A nanobody against a DUF1795 domain-containing protein from Bacillaceae

The surface covered by this nanobody brought together beta strands, a helix and the neighboring loops of a DUF1795 domain-containing protein from Bacillaceae. All the structures and binding outcomes here were predicted by computer, and none was measured.

Target sequence: MLDEVDRTNFNVLVESLPEEMTLDEYISLATSNTGFEYLSNENYTVDGQEWNEVVSLNHQEGTKLNQRTFMIGTDVYIFSYASLPENYDKHIEVFESITDSVAIQ

Starting nanobody: QVQLQESGGGLVQAGGSLRLSCAASGHTSRISVMGWFRQAPGKEREFVGAINWNGGSTSYADSVKDRFTISRDNAKNTVYLEMNNLKPEDTAVYYCAAAEFSFGLVGIPGFYDYWGQGTQVTVSS

Predicted starting complex, target first:
């Protein structure tokens, strides 16, 4: 008997913008026309740094996502967690712990 | 307005190699990512790979990982898809695409604002 390995995906991307914009402007543009179902979209603060969290369903791929984002100047830091919806709760606390621990200042 | 033009498609034997080009023109200063997608007859368009315009990091679909390589020539506003060890299942129309914002989700067609017209790749056995 072989158990399948649960491979929830976590990545970090830095996206450099051609010009400055606010976090709210970025998130509004980035979440437009995706075809995703957005379950929540909230800003929060960790150690004086503003972050955004979106939770969504990608119905085309059958996945649930949590993305946490902050900006420094024109650099956008995007932390993405993706899983099957039934597996979402298994590892989300690790993702939350890692992103809550990011030292920016 | 950004225009994208693919080239380099054609017929190739299985195990062979082919390089596709995608030239971008127009107002390209706001592009953050360039992607490659493909569509076989009767199937939905599927992600092949992408390259971030700044920094040059690349991402690939599992089905092409280690066989396909994306690179760019910033001076020419051109990205390339180098395809090696081609298989009959790689037969498709290949599209390049460009997006102003990726939100880390380079594999989602809805993030791409601009699309080329496609170039046919046919891999014979």

Residues are numbered sequentially along each chain, without an antibody numbering scheme. On the target, a strand carrying Leu13, Glu15 and Ser16 ran into a loop with Leu17 and Pro18. Nearby lay a helix bearing Tyr26 through Thr31, followed by a loop with Thr34 and Phe36. The nanobody met the strand and first loop with CDR1 and CDR2, while CDR3 reached across the strand, the helix and Phe36.

Each trial made a change to the reference, meaning the best design so far, and was compared with it.

Trial 1. Changing the nanobody's serine 102 to histidine, in CDR3, was predicted to stabilize the complex greatly. Serine had hydrogen-bonded to the target's Glu15 through both backbone and side chain. Histidine kept the backbone bond and gave up the other, lying against Glu15 and Leu13 instead. Its flat ring probably covered this stretch of strand better than a small hydroxyl group could. The His102 design became the reference.

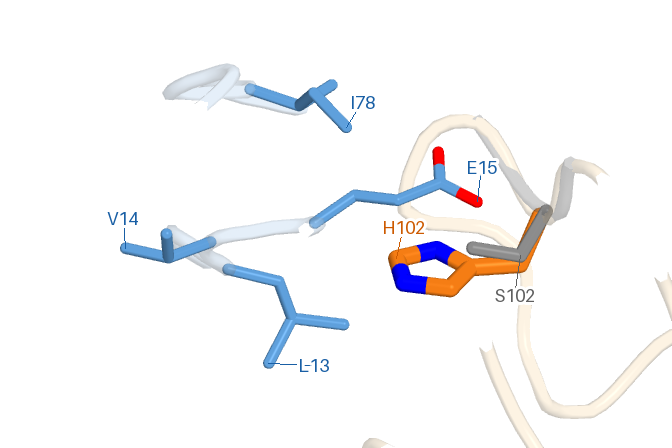
Serine 102 (gray) to histidine (orange), with the target's Leu13, Val14, Glu15 and Ile78 in blue. Only one of the repeated predictions is pictured each time, with dashes for its possible hydrogen bonds; the text goes by what most predictions agree on, which may be fewer bonds.

Trial 2. Phenylalanine 103 to leucine, the next position along CDR3, underperformed badly in silico. The phenylalanine had nestled among the target's Tyr26, Ile27, Ala30, Thr31, Val54, Gln67 and Ile78, its backbone hydrogen-bonded to Glu15 and Gln67. The variant could not be placed reliably on the target. Leucine is also hydrophobic, so the ring's size and flat shape may have been what mattered.

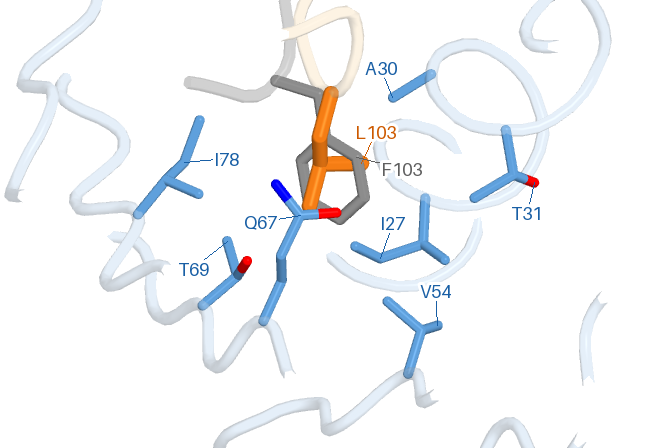
Phenylalanine 103 to leucine, with target residues including Ile27, Ala30, Thr31, Gln67 and Ile78.

Trial 3. With leucine 105 to asparagine, also in CDR3, the nanobody was predicted to bind much worse. Leucine had rested against the target's Phe36, Leu65 and Gln67. No dependable binding geometry emerged for asparagine, whose short, polar side chain was presumably a poor partner for this largely nonpolar patch.

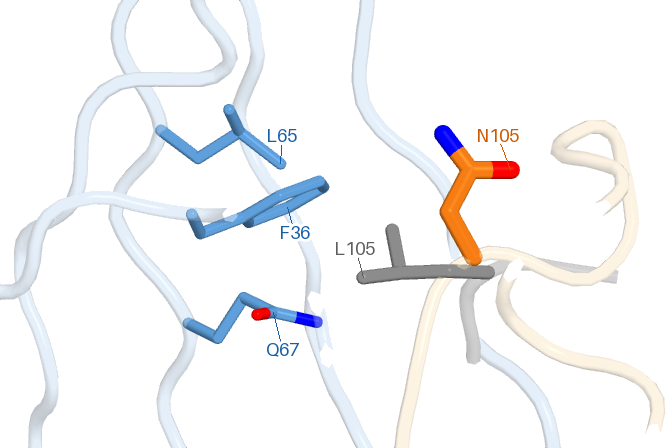
Leucine 105 to asparagine, overlaid on the earlier pose beside the target's Phe36, Leu65 and Gln67.

Trial 4. Serine 29 to phenylalanine, in CDR1, came out far behind in the prediction. The serine had only grazed the target's Pro18, and the variant's placement was uncertain. So marginal a contact did not explain so large a loss, although a bulky ring could have altered the shape of the loop.

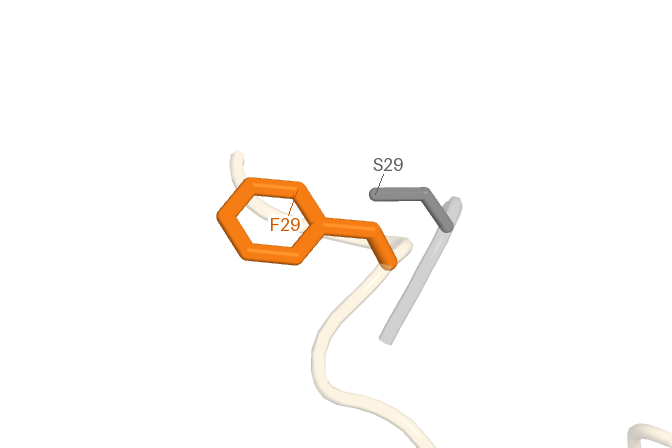
Serine 29 to phenylalanine, with no target residue near enough to be drawn.

Trial 5. Further along CDR1, serine 32 to arginine was computed to be strongly unfavorable. Serine had sat against the target's Glu15 and hydrogen-bonded to it. Arginine can form a salt bridge with glutamate, yet no trustworthy arrangement of this complex was found. A site suited to a short hydrogen-bond donor may have had no room for a long one.

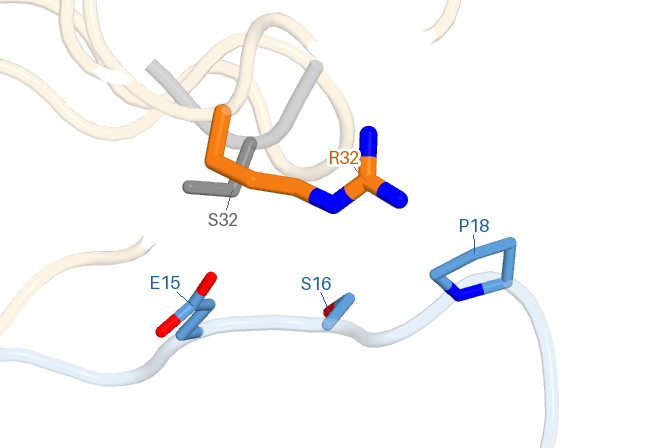
The nanobody's serine 32 to arginine, near the target's Glu15, Ser16 and Pro18.

Trial 6. The nanobody's serine 32 to proline was predicted to destabilize the complex severely. The variant had no well-defined position on the target. Proline is compact, but it cannot donate a hydrogen bond to Glu15, and it restricts the backbone. Taken with arginine, this suggested that the position needed both small size and a donor.

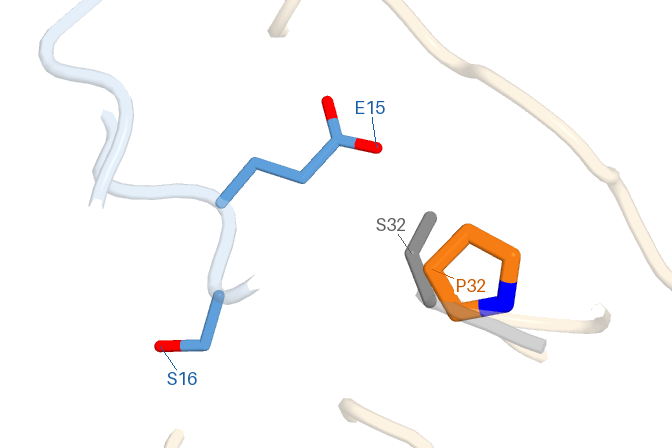
The nanobody's serine 32 to proline, beside the target's Glu15 and Ser16.

Trial 7. Back in CDR3, phenylalanine 101 to asparagine underperformed by a wide margin in silico. The ring had lain between the target's loop and helix, touching Leu17, Met21, Tyr26, Leu29 and Ala30. Asparagine yielded no reliable model of the complex. A small amide probably could neither fill this greasy hollow nor make up for the water it would shed on entering.

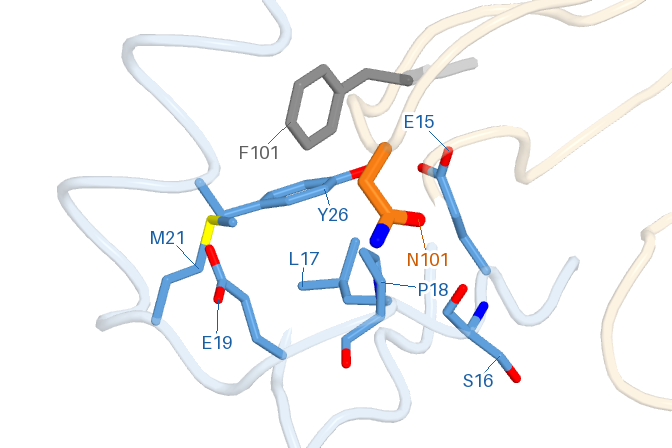
Phenylalanine 101 to asparagine, overlaid on the earlier pose near target residues including Leu17, Met21 and Tyr26.

Trial 8. Phenylalanine 103 to aspartate was predicted to bind far worse. The ring's contacts with the target's helix and sheet gave way to an unresolved binding mode. Aspartate offered little surface to replace them, and it would have brought a negative charge into a mostly nonpolar pocket close to the target's Glu15, a likely further cost.

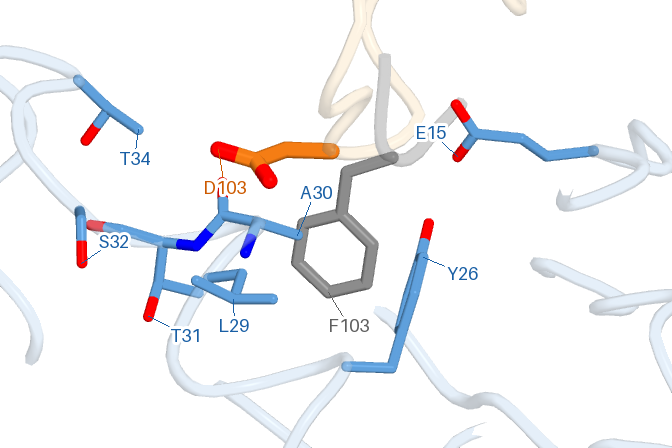
Phenylalanine 103 to aspartate, overlaid on the earlier pose near target residues including Glu15, Tyr26, Ala30 and Thr31.

Trial 9. For leucine 105 to valine, the computed result was highly unfavorable. No credible placement remained to show contacts with the target's Phe36, Leu65 or Gln67. Valine is nonpolar but shorter, and it branches next to the backbone. Since asparagine had also fared poorly, the patch seemed to need leucine's reach as well as its hydrophobicity.

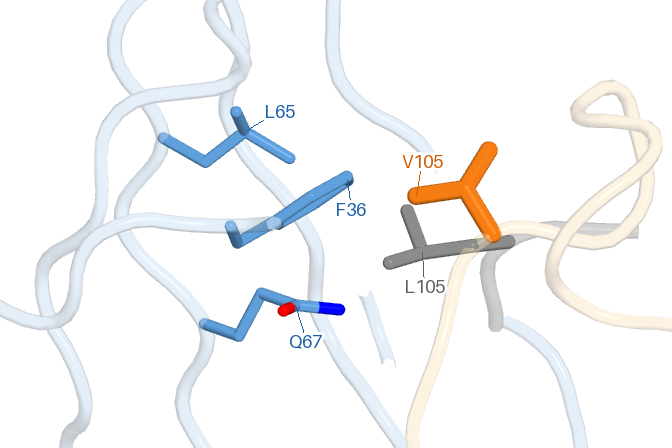
Leucine 105 to valine, overlaid on the earlier pose with the target's Phe36, Leu65 and Gln67.

Trial 10. In CDR2, asparagine 52 to arginine came out a long way behind in the prediction. In the reference, asparagine had hydrogen-bonded to the backbone of the target's Val14. The arginine variant could not be positioned with any certainty. Bonding to a strand's backbone requires precise spacing, and arginine may simply have been too long.

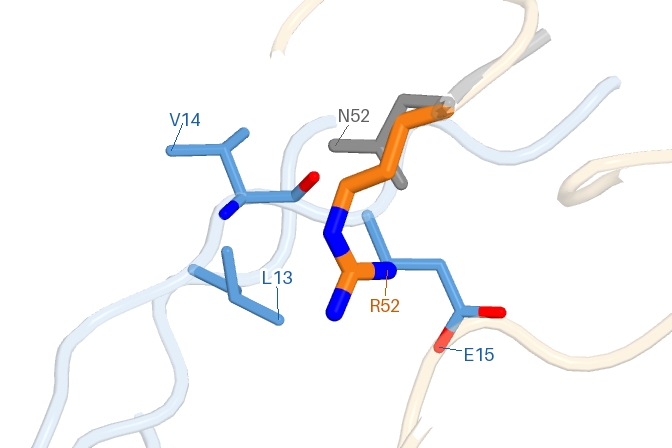
Asparagine 52 to arginine, overlaid on the earlier pose beside the target's Leu13, Val14 and Glu15.

Trial 11. A large destabilization was predicted for phenylalanine 101 to tryptophan. The aromatic character was preserved, but the modelling gave no firm answer on how this variant would bind. The hollow around the target's Leu17, Met21 and Tyr26 apparently had a preferred size, with asparagine too small and polar and tryptophan too bulky.

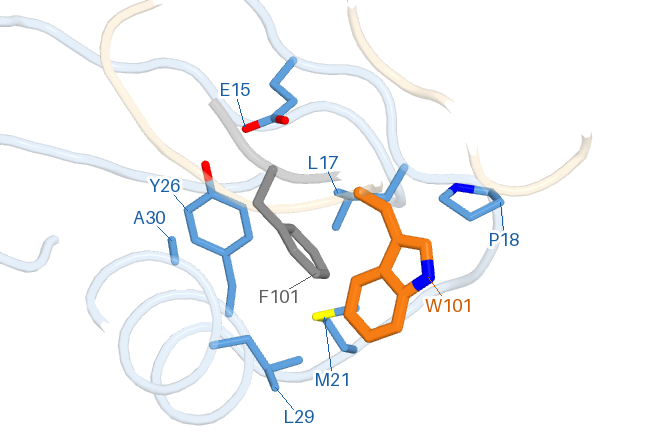
Phenylalanine 101 to tryptophan, overlaid on the earlier pose near target residues including Leu17, Met21, Tyr26 and Leu29.

Trial 12. Asparagine 52 to lysine underperformed heavily in silico. As with arginine, there was no dependable structure in which to look for the bond to the target's Val14. Both replacements were long and positively charged, which suggested that a short, neutral amide suited this spot better, even with Glu15 next door on the target.

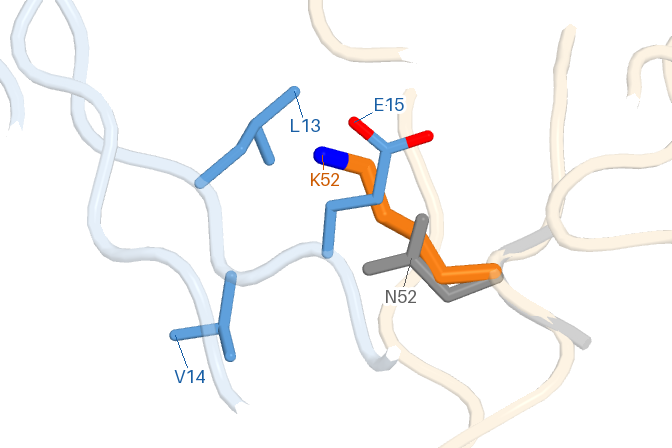
Asparagine 52 to lysine, overlaid on the earlier pose with the target's Leu13, Val14 and Glu15.

Trial 13. Phenylalanine 103 to asparagine was predicted to bind worse. Asparagine kept the backbone bond to the target's Glu15, touched Tyr26 and Ala30, and hydrogen-bonded to Tyr26, but it lost Ile27, Thr31, Val54, Gln67 and Ile78. Elsewhere, the nanobody's Ser32 let go of Glu15 and its Phe101 left Leu17, while its Ile108 gained contact with Thr34. The bond to Tyr26 may explain why this loss was milder than with leucine or aspartate, though it did not appear to replace the ring.

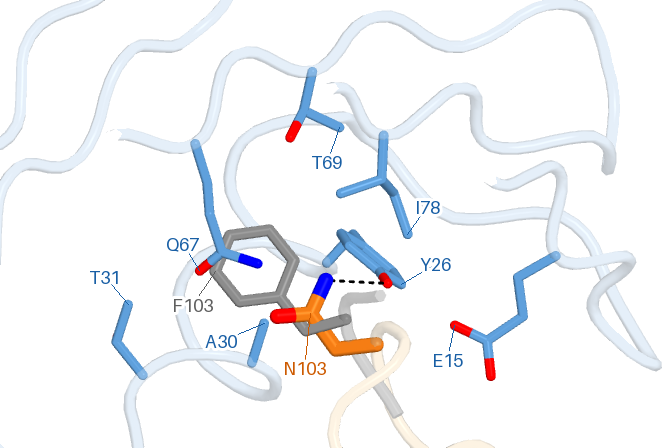
Phenylalanine 103 to asparagine, with target residues including Glu15, Tyr26, Ala30 and Gln67.

Trial 14. Histidine 102 to asparagine was computed to be very unfavorable. Histidine had lain over the target's Leu13 and Glu15, with a backbone bond to the latter, whereas the variant's binding mode was left in doubt. Asparagine can mimic some of histidine's hydrogen bonding but, like the original serine, has no ring. This supported the idea that the ring's surface was the useful feature.

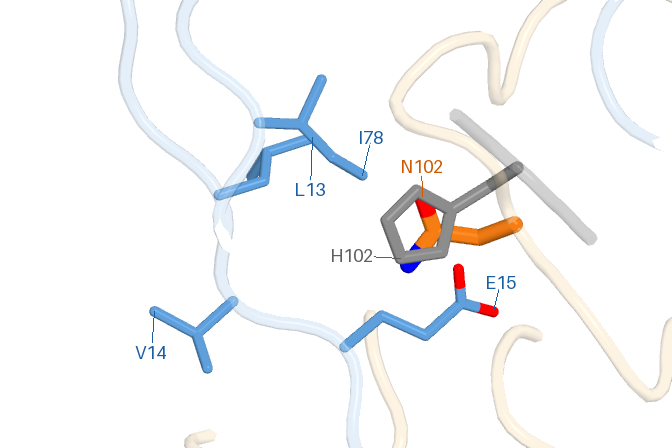
Histidine 102 to asparagine, near the target's Leu13, Val14, Glu15 and Ile78.

Trial 15. Serine 59 to asparagine, in CDR2, fell far behind in the prediction. Serine had made only glancing contact with the target's Leu13, and the variant had no reliable placement. The contacts offered no clear reason why this modest enlargement cost so much.

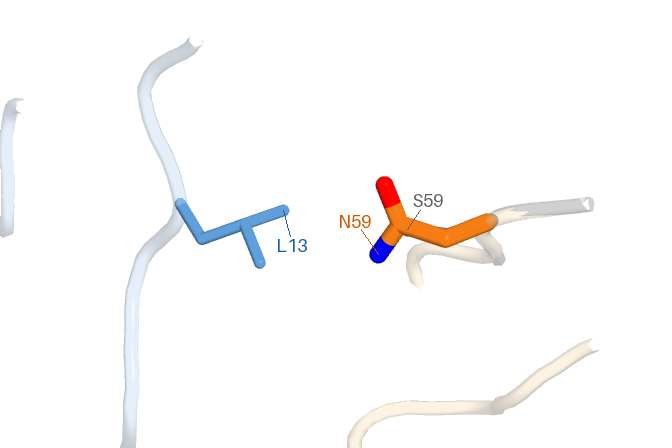
Serine 59 to asparagine, overlaid on the earlier pose beside the target's Leu13.

Trial 16. Asparagine 54 to arginine, also in CDR2, strongly outperformed the reference in silico. Asparagine had touched the target's Ser16 and hydrogen-bonded to its backbone. Arginine did both and also extended along Leu17 and Pro18, while the nanobody's Phe103 lost contact with Val54 of the target. No salt bridge appeared, so the gain plausibly came from the long side chain covering more of the loop. The design with His102 and Arg54 became the reference.

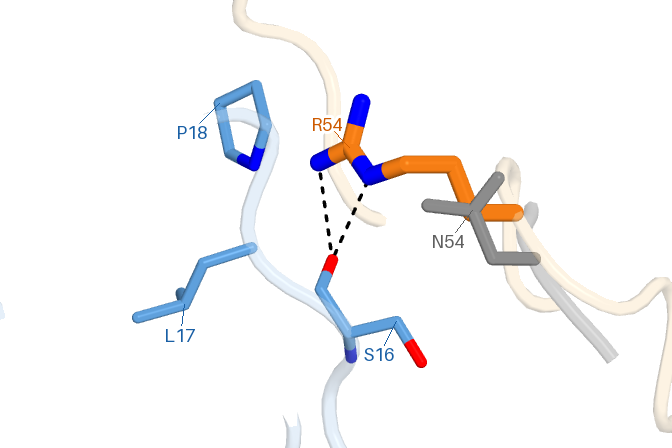
The nanobody's asparagine 54 to arginine, with the target's Ser16, Leu17 and Pro18.

Trial 17. Phenylalanine 103 to leucine, now alongside Arg54, was predicted to destabilize the complex sharply. The ring had still been in contact with the target's Tyr26, Ile27, Ala30, Thr31, Gln67 and Ile78, and leucine again produced no trustworthy complex. The added contacts in CDR2 did not seem to make that ring dispensable.

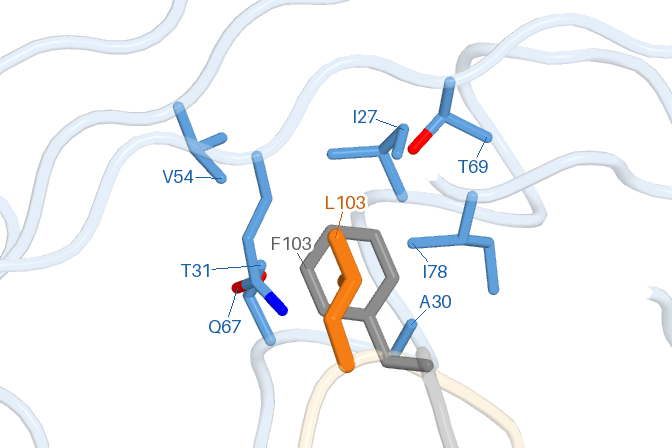
Phenylalanine 103 to leucine, with target residues including Ile27, Ala30, Thr31, Gln67 and Ile78.

The best design overall carried serine 102 to histidine and asparagine 54 to arginine. It was predicted to bind far better than the starting nanobody, and its interface was modelled with confidence.

Final nanobody: QVQLQESGGGLVQAGGSLRLSCAASGHTSRISVMGWFRQAPGKEREFVGAINWRGGSTSYADSVKDRFTISRDNAKNTVYLEMNNLKPEDTAVYYCAAAEFHFGLVGIPGFYDYWGQGTQVTVSS

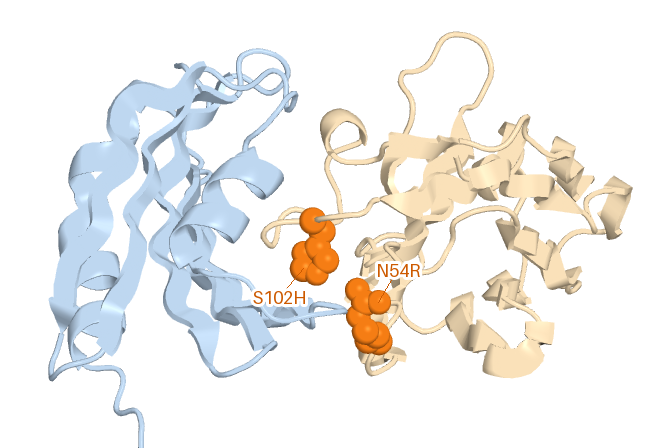
The whole final complex, with the target in pale blue, the nanobody in pale orange and the changed side chains as orange spheres.

Across the target's helix and nearby nonpolar patches, the predictions favored closely fitted hydrophobic side chains from CDR3. These were Phe101 between loop and helix, Phe103 between helix and sheet, and Leu105 against the target's Phe36, Leu65 and Gln67. The nanobody's Val106 and Phe111 also made contact in the final model, but were never varied.

Along the target's strand, they favored short hydrogen-bonding side chains, with the nanobody's Ser32 at Glu15 and its Asn52 at the backbone of Val14. Larger residues were favored where they kept a backbone hydrogen bond and added surface, as His102 did against the target's Glu15 and Arg54 did along Ser16, Leu17 and Pro18.

The predictions argued against polar or differently sized replacements at nanobody positions 101, 103 and 105, long positive side chains at 32 and 52, proline at 32 and asparagine at 102. Even the peripheral serines at 29 and 59 were preferred to the larger residues tried there.